# Mutating a minibinder against CutA

The target was the bacterial divalent-cation tolerance protein CutA.

Target sequence: MIPQKTSKAIVIFITAASNNEAKKIGHILIEENLIACCNIVQSVESIFRWQGKLHSEQEVLMLCKTREELFGTIEKRVRQLHSYEVPEIIAMPITQGSEDYLNWIVKETKPDQETRDK

Starting binder sequence: MEELRKEIIRLSKELEKLYEEVKEKVEIPIYLAYSIESLIDAEKLVESPRYKITEQVIKEKKEAIEYLEERR

Here is the predicted structure of the unmutated complex.
Amino acid sequence: MIPQKTSKAIVIFITAASNNEAKKIGHILIEENLIACCNIVQSVESIFRWQGKLHSEQEVLMLCKTREELFGTIEKRVRQLHSYEVPEIIAMPITQGSEDYLNWIVKETKPDQETRDK
Amino acid sequence: MEELRKEIIRLSKELEKLYEEVKEKVEIPIYLAYSIESLIDAEKLVESPRYKITEQVIKEKKEAIEYLEERR
Repeated sequence: MIPQKTSKAIVIFITAASNNEAKKIGHILIEENLIACCNIVQSVESIFRWQGKLHSEQEVLMLCKTREELFGTIEKRVRQLHSYEVPEIIAMPITQGSEDYLNWIVKETKPDQETRDK
Repeated sequence: MEELRKEIIRLSKELEKLYEEVKEKVEIPIYLAYSIESLIDAEKLVESPRYKITEQVIKEKKEAIEYLEERR
């Protein structure tokens, strides 16, 4: 078996206060090559306890695809852009995916244009 | 805090009216459109316990209004 050199891909879940906020955050993260893409899932009803009280609010869920090593940078950037004091930013590993798709995630998240040569 | 919340709501309504007028006549770059639209969303959001109520939010809304006024 030949050892594989790979960046591990992850999905970052970000809960946004609105569709417009999700679009703003997604666009900026893509422009900065921090994520390859995001899915924006509308009409999420969030039920939670905050400071001892039960709340129910309409929110939007973002599924951002990127490489594992970018999580810290992304968290910092999202906290700057997000309307919440403590935004939900969590990640799960992508344990399986098509090779072409996973390679595309790596390609689109490189920081230097000269190193993105095809 | 209540003063900032009221001002945020007032600016958001002003921004919304101005944005709707300007976007029908002038093409706004997509990244700015998303940011401005996010700034308009404040009325429902300020009732959330998680929403930031700060002078920076007010500054951002005022800057967006200035941008749009110049293109009116």

All structures and binding effects described here were inferred by computation, not observed in experiments.

## 1. Binder position 52

Checked in silico, K to G at position 52 looked like a downgrade. Neither the starting binder nor this loop variant had a reliable placement on the target, so contacts could not explain the loss. The starting sequence remained the working design.

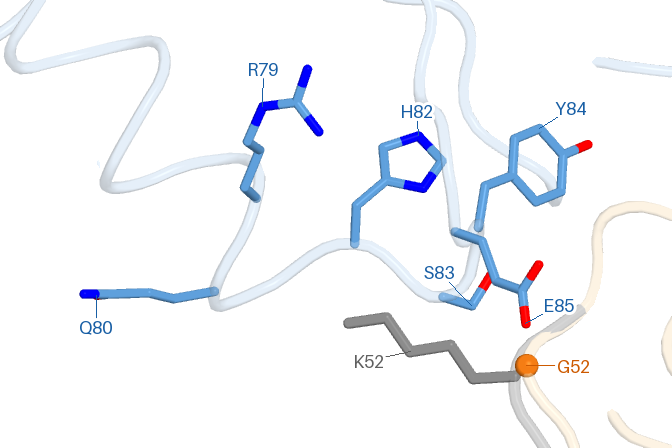
K to G at position 52 near target H82, S83, Y84 and E85, with the old side chain gray, the new one orange and target residues blue. Only one of the repeated predictions is pictured each time, with dashes for its possible hydrogen bonds; the text counts only contacts that most of the models share.

## 2. Binder position 37

With E to H at position 37, the binder's predicted hold on the target was about unchanged. This second-helix mutation left the binding mode unresolved and was not kept.

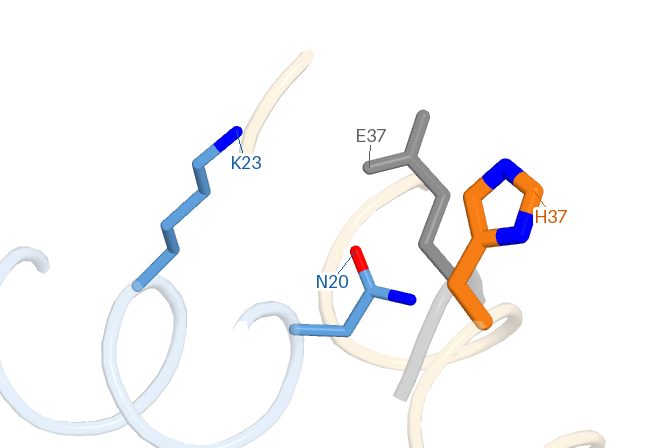
E to H at position 37, with target N20 and K23.

## 3. Binder position 48

Once S to R at position 48 was introduced, the binder was predicted to bind more tightly. A credible pose emerged, in which this loop arginine hydrogen-bonded to the backbone of target A17 and Q58, hydrogen-bonded to Y84 and lay against E57. Arginine's long reach and multiple hydrogen-bond donors probably tied together parts of the target that serine could not span. This variant became the working design.

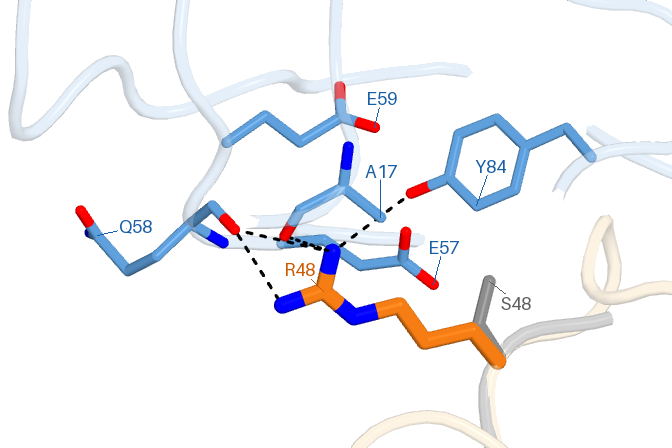
S to R at position 48, with target A17, E57, Q58 and Y84.

## 4. Binder position 48

R to Q at position 48 looked like a major downgrade in silico. The pose became uncertain again. Glutamine can hydrogen-bond, but it is shorter and uncharged, and apparently could not sustain arginine's network with target A17, Q58 and Y84. R48 stayed.

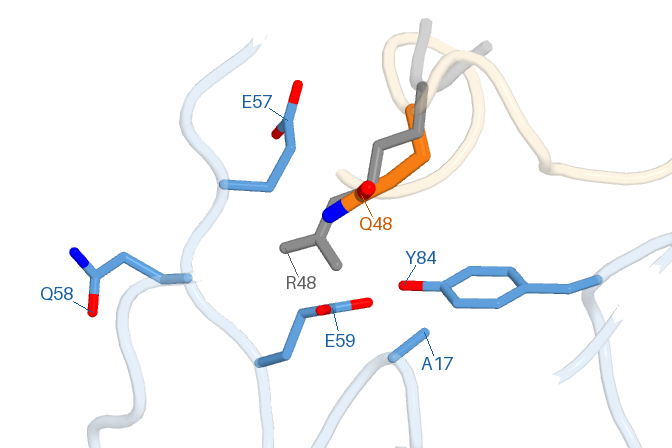
R to Q at position 48, with target A17, E57, Q58 and Y84.

## 5. Binder position 49

In the variant with P to V at position 49, the computed hold was far weaker. The loop proline had nestled against target F48, W50 and H55, whereas valine gave no dependable pose. Proline stacks well on aromatic rings and restricts the backbone, so it may both fit this patch and position the neighboring R48. P49 stayed.

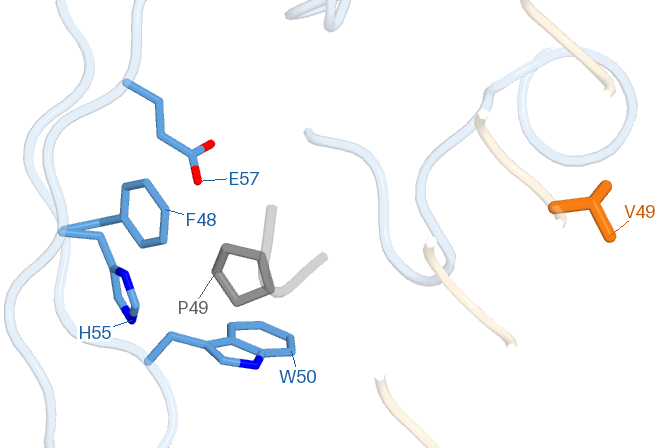
P to V at position 49, laid onto the earlier design's pose, with target F48, W50 and H55.

## 6. Binder positions 31 and 37

Once Y to S at position 31 and E to L at position 37 were introduced, predicted binding became much tighter. In the second helix, Y31 had rested on target H27, while the smaller S31 hydrogen-bonded to target E31. L37 lay against target N20, as glutamate had, but without a charge to desolvate. Binder R48 also gained a salt bridge with target E57. Neither mutation was tested alone, so the credit was shared, and both entered the working design.

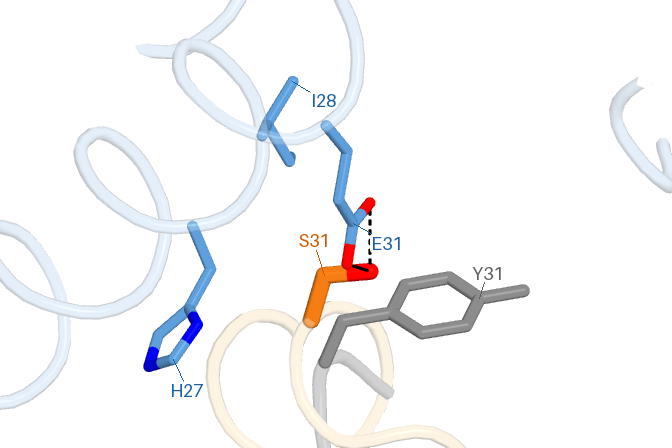
Y to S at position 31, with target H27, I28 and E31.

## 7. Binder positions 34, 35 and 48

Checked together in silico, Y to V at position 34, S to A at position 35 and R to E at position 48 looked like a severe downgrade. In the second helix, V34 kept tyrosine's contacts with target K23 and K24 but missed H27, while A35 touched K24 as serine had. E48 lost arginine's hydrogen bonds and replaced the salt bridge to target E57 with two neighboring negative charges. That reversal was the likeliest cause, though it was not isolated. The variant was discarded.

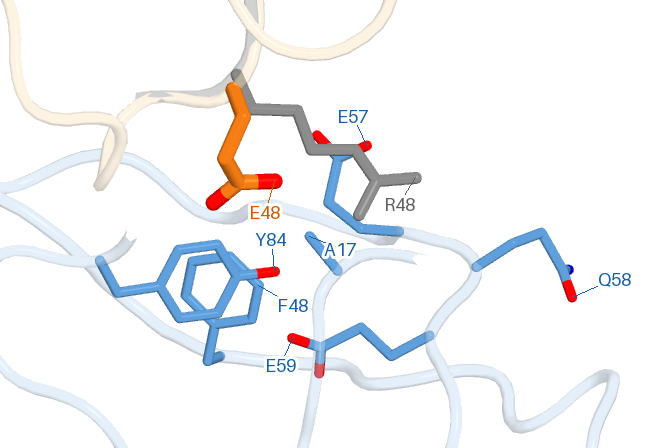
R to E at position 48, with target A17, E57, Q58 and Y84.

## 8. Binder positions 34 and 41

With Y to K at position 34 and D to E at position 41, the modelled hold was much weaker. No trustworthy pose remained. Y34 had covered target K23, K24 and H27, and D41, further along the helix, had hydrogen-bonded to S18 and N20. A lysine might be repelled by the target's lysines, and the longer glutamate might overshoot aspartate's partners. Neither mutation was kept.

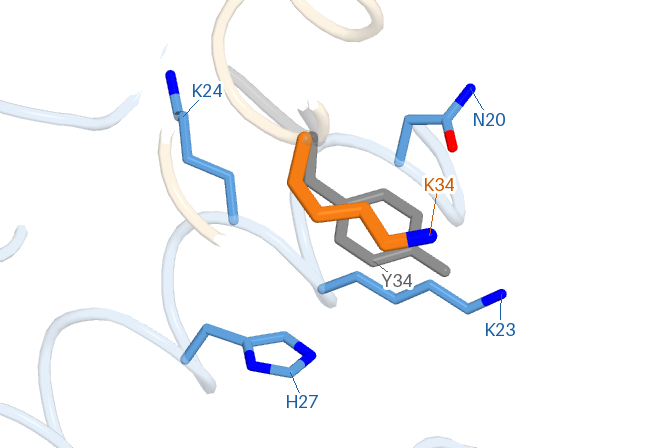
Y to K at position 34, with target K23, K24 and H27.

## 9. Binder positions 50 and 51

Once R to D at position 50 and Y to V at position 51 were introduced, expected binding fell sharply. R50 had lain across target F48, W50 and Y84 and formed a salt bridge with E59. The short, acidic D50 kept only the W50 contact and a backbone hydrogen bond to E85. V51 touched target Y84, where tyrosine had touched S83.

Binder R48 picked up the salt bridge to E59 but lost its hydrogen bonds to the backbone of A17 and Q58, and binder S38 lost contact with target N20. The disturbance thus seemed to spread beyond the mutated loop residues. The working design stood.

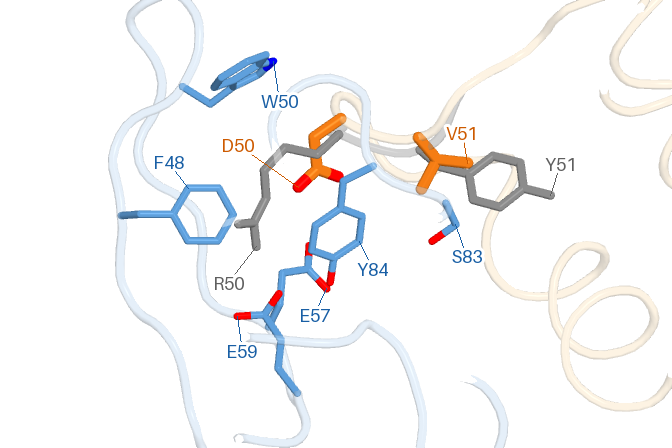
R to D at position 50 and Y to V at position 51, with target F48, W50, E59, S83 and Y84.

## 10. Binder positions 30, 38 and 50

Together, I to V at position 30, S to G at position 38 and R to Y at position 50 looked like a large downgrade in silico. The two smaller helix residues only grazed their target partners, H27 for V30 and N20 for G38. Y50 still met target W50 and Y84 but lost F48 and the salt bridge to E59. Thinner packing, lost charge pairing and glycine's poor helix propensity could all have contributed. None was carried forward.

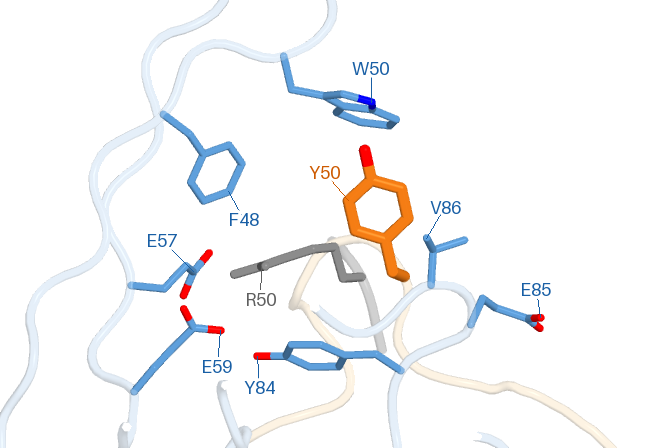
R to Y at position 50, with target F48, W50, E59 and Y84.

## 11. Binder positions 31, 37 and 50

In the variant with S to R at position 31, L to A at position 37 and R to K at position 50, the predicted hold was far weaker. R31 traded serine's hydrogen bond for a salt bridge with target E31 and also touched I28. A37 still met target N20, and K50 preserved arginine's contacts. Binder I30 lost target H27, but otherwise the contacts did little to explain so large a drop. Even with its extra salt bridge, the variant was dropped.

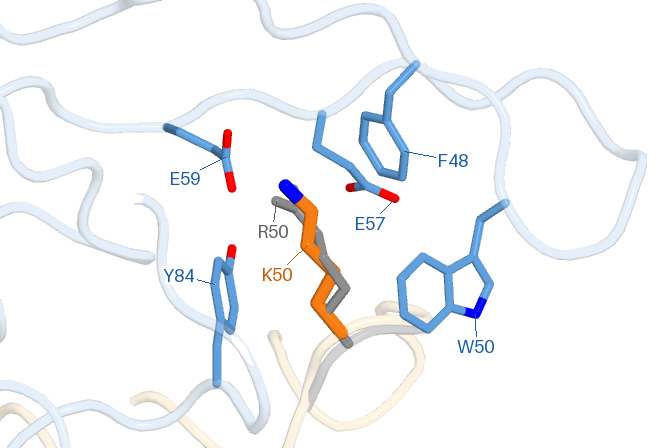
R to K at position 50, with target F48, W50, E59 and Y84.

## 12. Binder positions 38, 52 and 61

Once S to A at position 38, K to R at position 52 and K to F at position 61 were introduced, computed binding became tighter. A38, a residue well suited to helices, added contact with target E21 to that with N20. R52 kept lysine's hydrogen bonds to the backbone of target H82 and S83 and its packing against Y84 and E85, but no longer packed against S83. Position 61, in the third helix, made no persistent target contact either way. Binder D41 lost its packing against N20. No single mutation could be credited, and all three joined the working design.

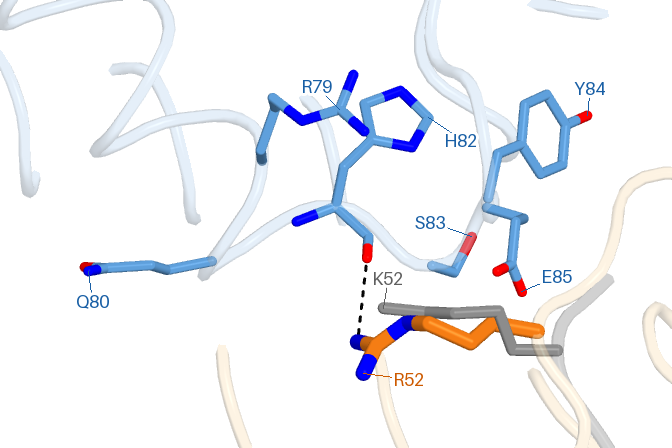
K to R at position 52, with target H82, S83, Y84 and E85.

## 13. Binder positions 30, 49 and 52

Checked in silico, I to P at position 30, P to K at position 49 and R to Y at position 52 looked like a downgrade. P30 still touched target H27. K49 kept W50 but lost proline's contacts with F48 and H55, and Y52 lost the hydrogen bond to the H82 backbone. Binder R50's backbone bond to target E85 also disappeared, suggesting a less well seated loop. The variant was set aside.

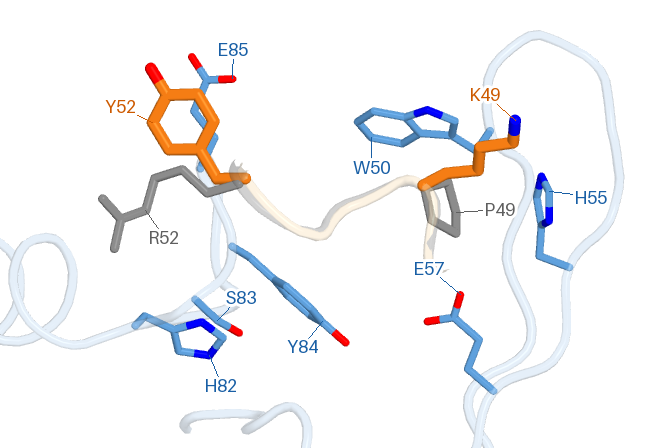
P to K at position 49 and R to Y at position 52, with target W50, H55, H82 and E85.

## 14. Binder positions 30, 50 and 52

With I to F at position 30, R to K at position 50 and R to D at position 52, the predicted hold was weaker. F30 maintained contact with target H27. R50 had by now paired with both target E57 and E59, whereas K50 paired only with E59. D52 lost the bond to the H82 backbone and brought a negative charge near E85. Poorer charge matching plausibly explained the decline, and the working design was retained.

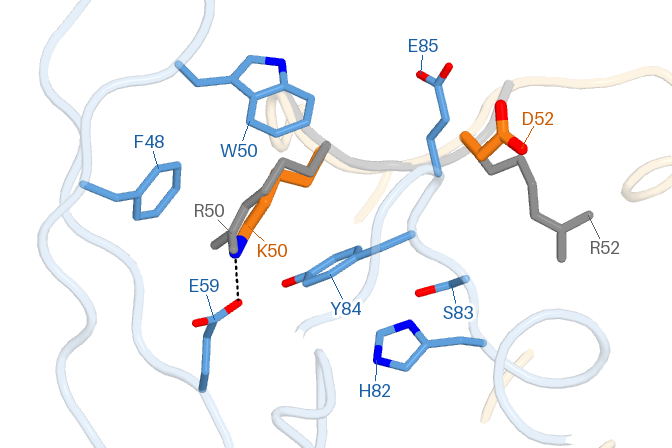
R to K at position 50 and R to D at position 52, with target E59, H82 and E85.

## 15. Binder positions 35 and 52

Once S to D at position 35 and R to K at position 52 were introduced, modelled binding weakened. Despite its opposite charge, D35 only brushed target K24, which serine had packed against. K52 kept arginine's contacts and regained packing against S83. Along the helix, binder I30 lost target H27, S31 lost its bond to E31 and A38 lost E21. This pattern suggested that aspartate had unsettled the helix, although the mutations were not separated. Neither was kept.

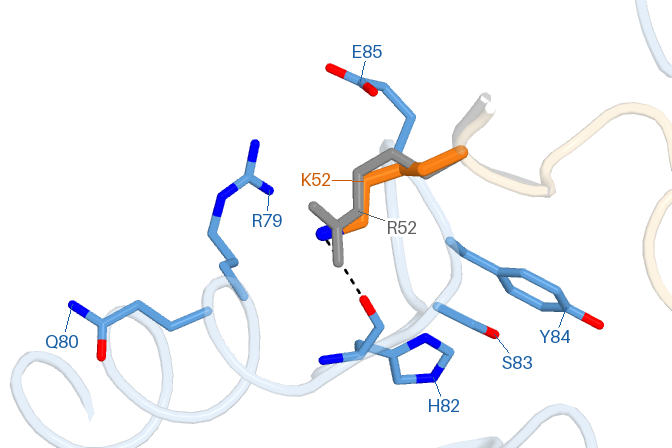
R to K at position 52, with target H82, S83, Y84 and E85.

## 16. Binder position 45

Checked in silico, L to I at position 45 looked like a wash. Leucine, in the second helix, had grazed target A17 and S18, and isoleucine grazed A17 and S83. Such a similar side chain at so peripheral a site probably had little to change. L45 stayed.

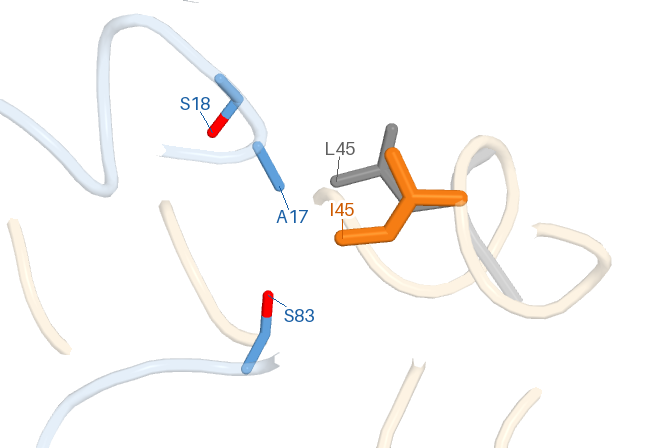
L to I at position 45, with target A17, S18 and S83.

## 17. Binder position 34

In the variant with Y to M at position 34, the expected hold was weaker. Methionine kept contact with target K23 and K24 but lost H27, as valine had earlier. This single mutation suggested that tyrosine's broad ring was useful for spanning both the lysine chains and the histidine. Y34 stayed.

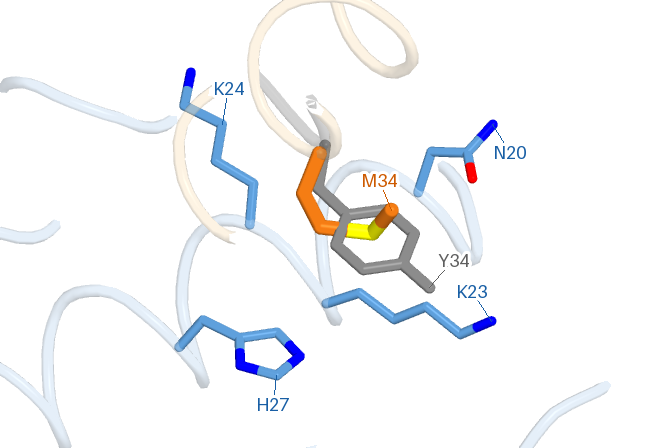
Y to M at position 34, with target K23, K24 and H27.

## The resulting design

Variant 12 was the best overall, with a confidently modelled interface and predicted binding far better than the start. It carried S to R at position 48, Y to S at 31, E to L at 37, S to A at 38, K to R at 52 and K to F at 61.

Final binder sequence: MEELRKEIIRLSKELEKLYEEVKEKVEIPISLAYSILALIDAEKLVERPRYRITEQVIKEFKEAIEYLEERR

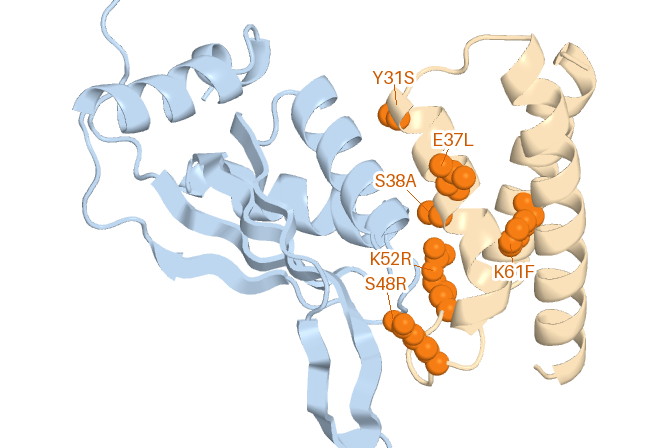
The whole final complex, with the target pale blue, the binder pale orange and side chains that differ from the start as orange spheres.

## What CutA wants from a binder

The predictions favored a positively charged binder loop spanning positions 48 to 52. Single mutations gave the clearest support for R48, which linked target A17, E57, Q58 and Y84, and for P49, which sat against F48, W50 and H55. Combined mutations pointed to arginine at 50, lying across the target's aromatic rings and pairing with E57 and E59. Y51 rested on target S83, and either arginine or lysine at 52 bonded to the H82 backbone.

Along the second helix, the predictions favored an aromatic Y34 over target K23, K24 and H27. With less certainty, they favored hydrophobic I30 and L37 against H27 and N20, small S35 and A38 against K24 and E21, and short polar side chains for hydrogen bonding: S31 to target E31, and D41 to S18 and N20.

They argued against acidic residues at binder positions 48, 50 and 52, against replacing R48, P49 or Y34, and against adding a charge merely because an opposite one lay nearby on the target.